Nanobody variants against a Chloroflexota ester cyclase

A surface made largely of nonpolar side chains and glycine offers a binder few charges to pair with, leaving mainly shape, burial from water and hydrogen bonds to work with. The site on this ester cyclase from Chloroflexota posed that problem across several helices and loops. All structures and outcomes here were computed, so each verdict reflects a modelled interface and not an experiment.

Target sequence: MFDLPHSSGAEAVSLEENKAVVRRYREIYNTNQLDQLGEVLAADFTPHTLLPNVPRTLEGIKMVHQGTLAAFPDLRTTTEDLIAEGDKVAERWTQNMTHTGIAMFGAPAGSGKKIKTTGISIYRIANGKIVEHWANMDFVSVLQQIGAMPSPG

Starting nanobody: EVQLVESGGGLVQPGGSLRLSCAASRFTVIDYTMYWVRQAPGKGLEWVSEIKAKSGTTKYPDSVKGRFTISRDNAKNTLYLQMNSLRPEDTAVYYCAALPSADDPFSPPPIYYRGQGTLVTVSS

This is the structural model for those sequences.
């Protein structure tokens, strides 16, 4: 078996290192230490799933997070699963937040609505840093819980 | 590049008053819903006033209603916060902030501008 790839132990360590990068990214967001994002984001980092008017840059991500915290100061994202394969990590997460801040998503400032939503993010890791990011969340549920859309009966 | 610069913070005794200013450049304050938000030591951000784009309708949380007044001077492109009957729990860094629009759930709320803040300390 002389032409096989290196041992699965070496690949397993690399996959765990990739997961650790994503865990650190989540920790930075949860603790609002956005000045530390350079530890885990590549200089040419590309976030693919931001709203059209948001710059596809580190500054755009910071602006989104700061606005989110201004609306939902108690925002907490919990990692439910991390799955790594090749150069990618998938994170299944849950967010809990209360709308006690500025107006957002069509709701007036301080609406008091409690929101729980879920999502999946995919990260591509190169050289120990995130180079690309995709995310989808249950945004319809957010709009329903905040009162911008009717809830199904 | 949009800039918001807060000023007017300082040390004041309980029951006192302060007026904060927020000078804006490279955007027009009447075109945005403007906010004052604050962060006390060890606490999250707390919204303390809102003035709606165009109409100038104001809104306040119960914690400051009747004591704080948000206003703007469109000729000077400046936002103000008049704070009266100050209490020790009002001690915080105060930020002015702009958000393009929140009336449409699909409008682009991610563009959130905030200055560096001005410290208000209410202590005897």
């Amino acid at each position: 078996m002389f032409d096989l790839p290196h041992s699965s132990g070496a690949e397993a360590v690399s996959l765990e290192e990739n997961k650790a990068v994503v865990r650190r990214y989540r920790e930075i967001y949860n603790t609002n230490q956005l000045d530390q994002l350079g530890e885990v984001l590549a200089a040419d980092f590309t976030p693919h799933t931001l709203l059209p008017n948001v710059p596809r840059t580190l500054e755009g991500i910071k602006m989104v997070h700061q606005g989110t915290l201004a609306a939902f100061p108690d925002l907490r994202t919990t990692t439910e699963d991390l799955i790594a394969e090749g150069d990618k990590v998938a994170e299944r997460w849950t967010q809990n937040m209360t709308h006690t801040g500025i107006a957002m998503f069509g709701a007036p400032a301080g609406s008091g609505k409690k929101i729980k939503t879920t999502g999946i993010s995919i990260y591509r890791i190169a050289n120990g840093k995130i180079v690309e990011h995709w995310a989808n969340m249950d945004f319809v549920s957010v709009l329903q819980q905040i009162g911008a859309m009717p809830s199904p009966g | 590049e949009v800039q918001l610069v807060e000023s007017g913070g300082g040390l004041v005794q309980p029951g006192g008053s302060l007026r904060l200013s927020c000078a804006a450049s490279r955007f027009t304050v009447i075109d945005y819903t403007m906010y004052w938000v604050r962060q006390a030591p060890g606490k999250g951000l707390e919204w303390v006033s809102e003035i709606k784009a165009k109409s100038g309708t104001t809104k306040y949380p119960d914690s400051v209603k009747g004591r704080f007044t948000i206003s703007r001077d469109n000729a000077k492109n400046t936002l103000y916060l008049q704070m009266n009957s100050l209490r020790p729990e009002d001690t915080a860094v105060y930020y002015c902030a702009a958000l393009p629009s929140a009336d449409d759930p699909f409008s682009p709320p991610p563009i959130y501008y905030r200055g560096q803040g001005t410290l208000v300390t209410v202590s005897s």

Residues are numbered sequentially along each chain, not by an antibody scheme. In the starting model, the binder's Y35 (CDR1), W47 (framework) and K59 (CDR2) met the target loop spanning G101 to G110. Framework L45 lay against the target's helical L69 and A70, while CDR3 reached that helix, the loop and their surroundings. Each round mutated the incumbent, the best binder so far, and was judged against it.

1. With A102E in CDR3, predicted affinity increased. Alanine had rested on target A103 and shared a backbone hydrogen bond with target G106, whereas glutamate kept no consistent contact. The contacts did not explain the gain, but E102 was carried forward.

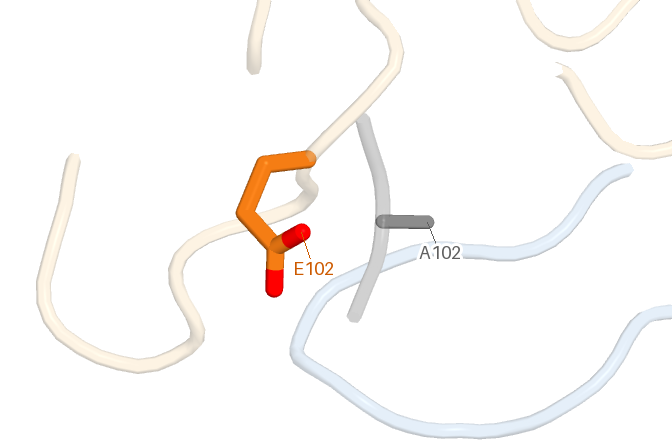
A102E, with the old binder laid onto the new pose and no target residue near enough to draw; close-ups show old side chains in gray, new ones in orange and target residues in blue. In every panel, a dashed line is a polar contact in that particular model; some don't hold up in repeat predictions, and the text doesn't count them.

2. Y35F in CDR1 and I111M in CDR3 together underperformed badly in silico and were dropped. Y35 had touched target I102 and hydrogen-bonded to the backbone of target A103, while I111 had met target V54. The variant could not be placed reliably. Phenylalanine lacks the hydroxyl for that bond, a plausible cause, although the mutations were not separated.

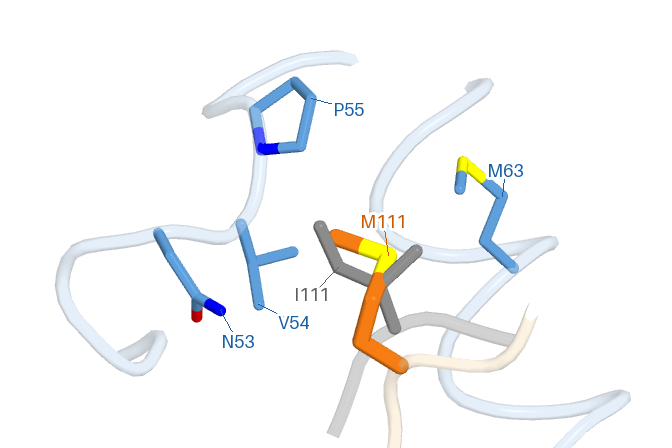
I111M beside target N53, V54, P55 and M63.

3. S107D in CDR3 left predicted affinity about the same, and the incumbent stayed. Serine had only grazed target L51 and F139. Aspartate found no lasting partner, though binder F106 gained contact with target M149. The side chain at binder position 107 appeared to contribute little.

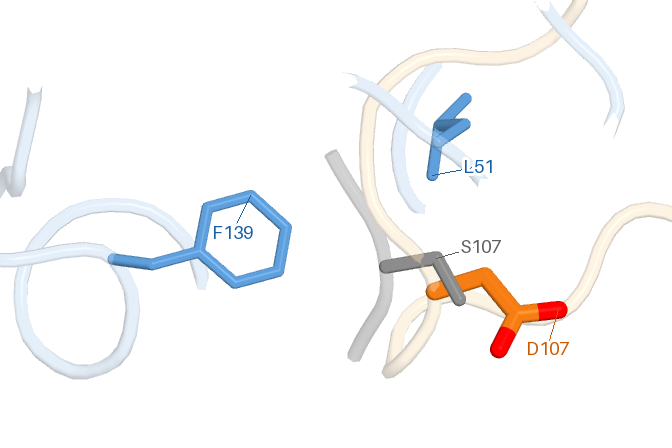
S107D with target L51 and F139.

4. The CDR3 pair P109Y and P111's introduction by I111P outperformed the incumbent in silico, and both mutations were kept. P109 had lain against target F105, whereas tyrosine reached V64 in a target helix and M137 in a strand. P111 retained isoleucine's contact with target V54 and added N53, and binder P108 shifted from target L51 to F139. The larger ring may have filled nonpolar space better, but this round alone could not apportion the credit.

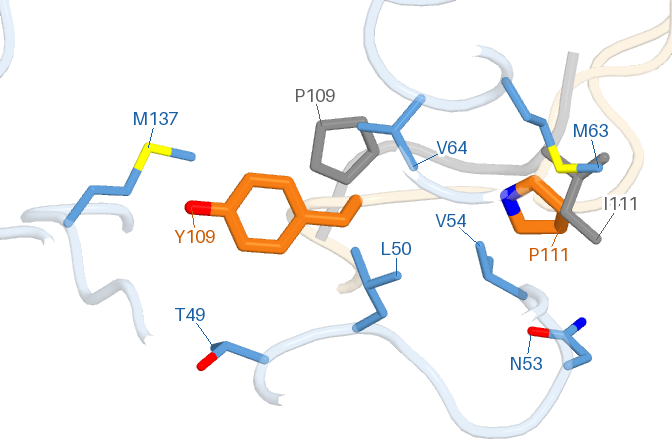
P109Y and I111P among target N53, V54, V64 and M137.

5. E50Q in CDR2 with P111H in CDR3 sharply decreased predicted affinity, and neither was retained. E50 had lightly brushed target A103 and A109, and P111 had sat against target N53 and V54. No dependable binding arrangement emerged for the variant. Either the lost charge or the exchange of a compact, rigid proline for histidine could have been responsible.

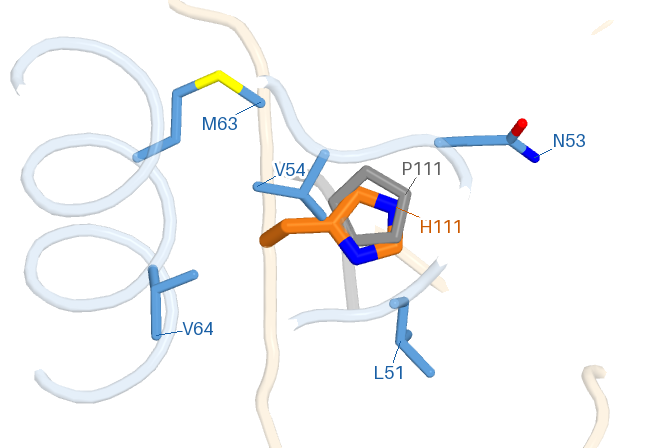
P111H near target L51, N53, V54, M63 and V64.

6. P105M in CDR3 was expected to hurt binding and was set aside. Proline had skimmed target F105, G106, F139, L143 and A148. Methionine settled against target A103 and M104, with backbone hydrogen bonds to F105 and G106. Binder L99 gained target A103, and binder D104 met target L51 and hydrogen-bonded to N53, but binder F106 lost target L143. Perhaps that loss, or the loss of proline's restraint on the loop, outweighed the new contacts.

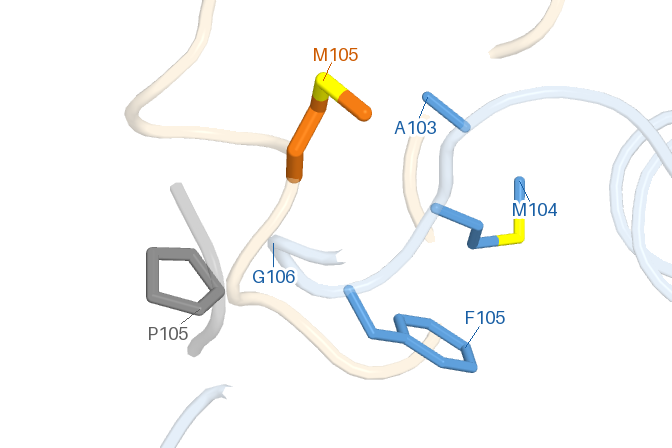
P105M with target A103, M104, F105 and G106, the old binder laid onto the new pose.

7. Y109V caused a large decrease in predicted affinity, so tyrosine stayed. Valine contacted target F105 in place of V64 and M137, and binder P108 slipped from target F139 back to L51. This echoed the earlier arrangement with P109, suggesting that short side chains could not span the space that tyrosine filled.

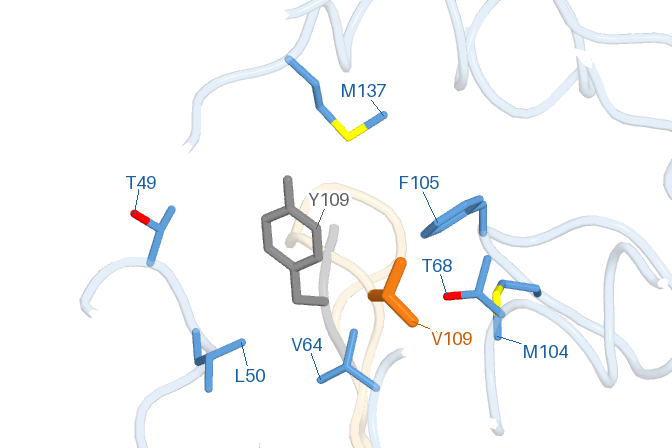
Y109V amid target residues including V64, F105 and M137.

8. P108D in CDR3 fell far below the incumbent in silico and was discarded. Proline had leaned on target F139, while aspartate lay against target L51. A carboxylate is costly to strip of water and probably suited these nonpolar neighbors poorly. The loop may also have lost useful stiffness.

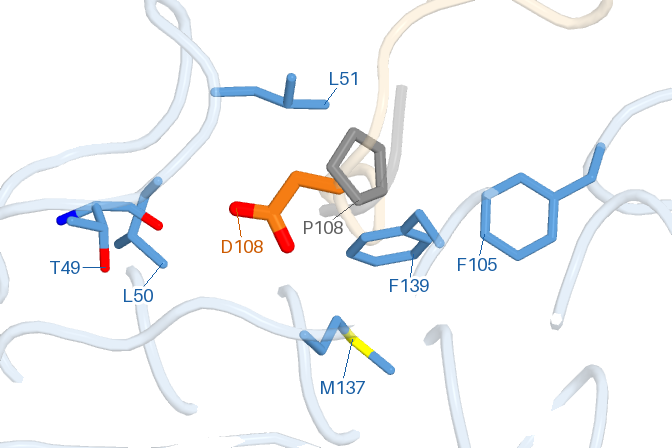
P108D near target L51, F105, M137 and F139.

9. Y35L was expected to hurt binding severely, leaving the incumbent in place. Tyrosine's contact with target I102 and its bond to the A103 backbone gave way to an uncertain complex. Leucine is hydrophobic but has neither ring nor hydroxyl, so nonpolar character alone seemed insufficient here.

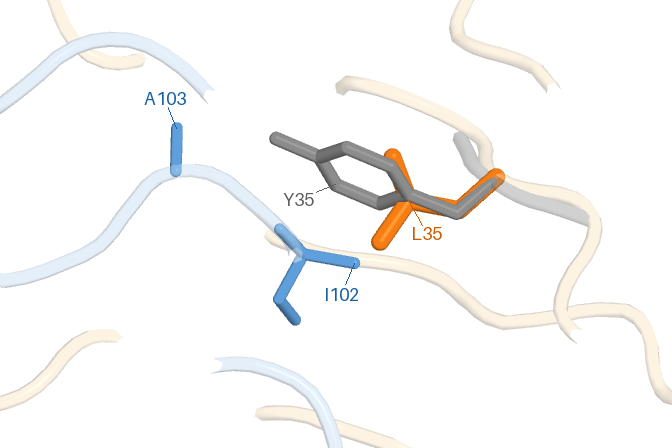
Y35L beside target I102 and A103, the variant laid onto the earlier design's pose.

10. With L99S and Y112R in CDR3, predicted affinity decreased steeply, and both were rejected. L99 had contacted target I102 and M104. Y112 had bridged target I102 and the helix bearing M63, Q66, G67 and A70. The variant's position on the target was unresolved. A small polar group and a charged one likely matched this surface poorly, though their separate effects were unknown.

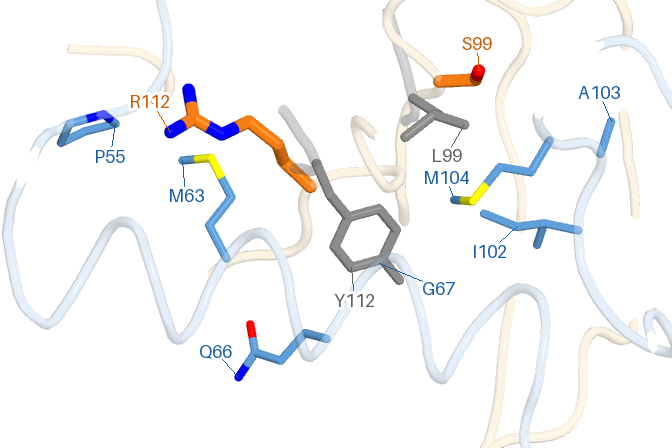
L99S and Y112R with target M63, Q66, G67, I102 and M104, the variant laid onto the earlier design's pose.

11. Y35I underperformed by a wide margin in silico and was not kept. Tyrosine had engaged target I102 and the A103 backbone, but isoleucine yielded no trustworthy placement. Like phenylalanine and leucine, it cannot make a side-chain hydrogen bond, which pointed to a need for tyrosine's reach and hydroxyl.

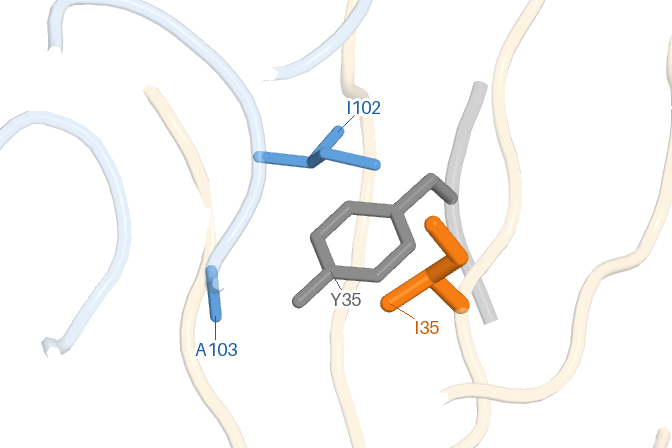
Y35I beside target I102 and A103.

12. E102T made no appreciable difference to predicted affinity, so E102 remained. Glutamate had made glancing contact with target G106 in the incumbent, and threonine had no stable partner. Binder P108 gained target L51 and F105, while binder P111 lost target V54. The tie suggested that the benefit in round 1 did not require a negative charge.

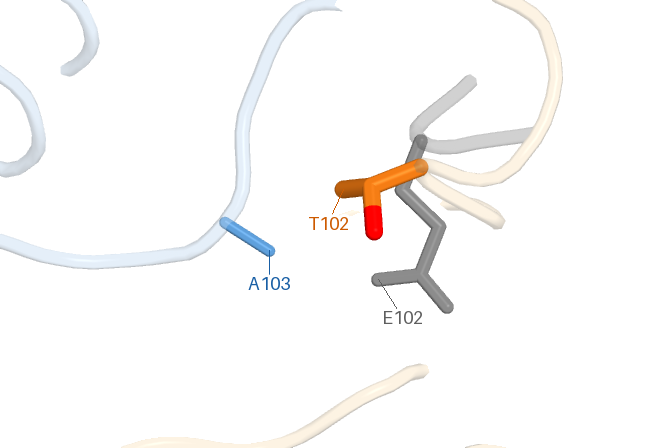
E102T with target A103.

13. L99V was expected to help binding, and the variant became the incumbent. Leucine had pressed against target I102 and M104, whereas valine only just reached I102. Elsewhere, binder W47 gained target G110 and binder P108 gained target F105. A smaller side chain that remained nonpolar may have let the target loop settle closer to other parts of the binder.

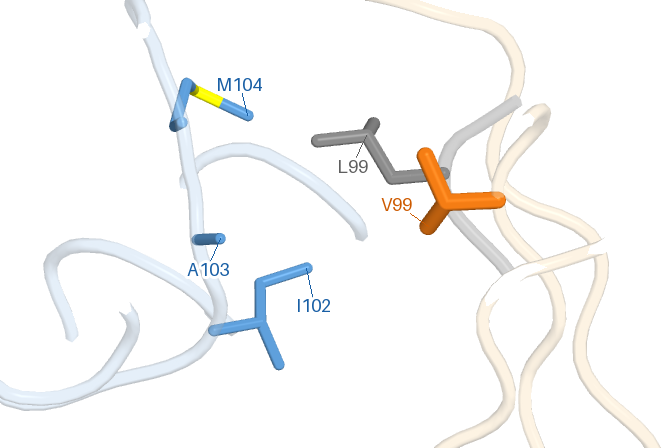
L99V next to target I102, A103 and M104.

14. P108W with Y112S greatly decreased predicted affinity, and the incumbent stood. Tryptophan kept proline's contacts with target F105 and F139 and added L51. Serine gave up tyrosine's hold on target Q66, G67, A70 and I102, merely brushing M63. Binder P111 also lost target N53 and V54, and binder Y113 lost target M63. Removal of the Y112 ring was a likely cause, consistent with round 10, but neither round isolated it.

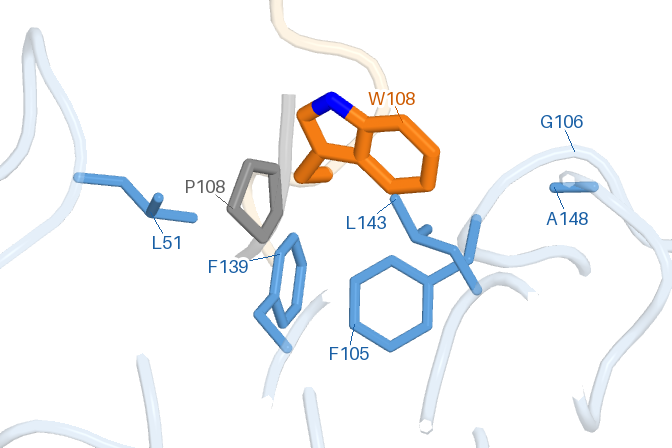
P108W among target L51, F105, F139 and L143.

15. Y109D and Y113F in CDR3 underperformed in silico, and neither was adopted. Aspartate kept target V64 and added L51 but lost tyrosine's contacts with F105 and M137. F113 no longer held target M63. Binder P110 and R114 gained target F105 and Q66, respectively, while binder W47, P108 and P111 lost target G110, F105 and N53. Trading an aromatic ring for a charge in nonpolar surroundings was plausibly costly, although Y113F may have contributed.

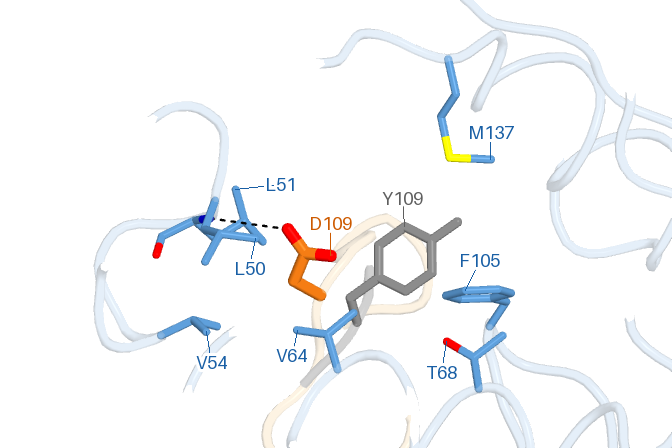
Y109D among target L51, V64, F105 and M137.

The best design overall came from round 13. It carried A102E, P109Y, I111P and L99V, had a confidently predicted interface and far outperformed the start in silico.

Final nanobody: EVQLVESGGGLVQPGGSLRLSCAASRFTVIDYTMYWVRQAPGKGLEWVSEIKAKSGTTKYPDSVKGRFTISRDNAKNTLYLQMNSLRPEDTAVYYCAAVPSEDDPFSPYPPYYRGQGTLVTVSS

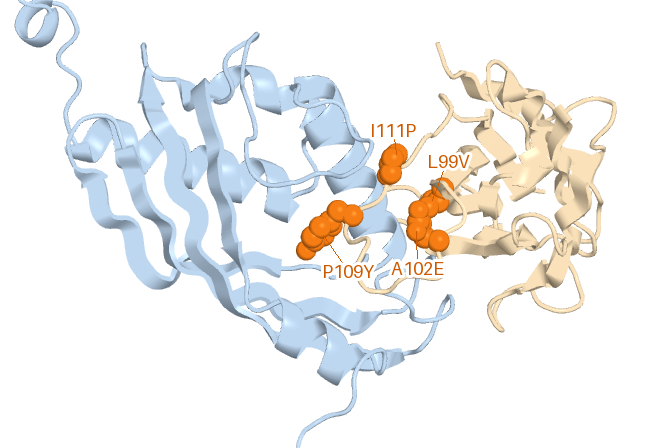
The whole final complex, with the target in pale blue, the binder in pale orange and side chains that differ from the start as orange spheres.

The predictions favored a binder that hydrogen-bonded to the target's loop backbone and covered the nonpolar surface beside it. Binder Y35, W47 and K59 bonded to the backbone of target A103, T100 and A109, respectively. Of these, only Y35 was varied, and every variant lacking it fared far worse. Along the target helix, binder L45 covered L69 and A70, binder Y113 met M63, and binder Y112 linked Q66, G67 and A70 to the loop's I102.

Within CDR3, the models preferred tyrosine at 109, reaching target V64, F105 and M137, and a small nonpolar valine at 99. They favored keeping proline at 105 and 108, around the binder F106 that met target L143 and M149. Support for proline at 111 and tyrosine at 112 came only from paired mutations. Glutamate and threonine served about equally at binder position 102, as did serine and aspartate at 107. The predictions argued against replacing the tyrosines at the interface, placing charges against its nonpolar patches, or assuming that more contacts meant a better design.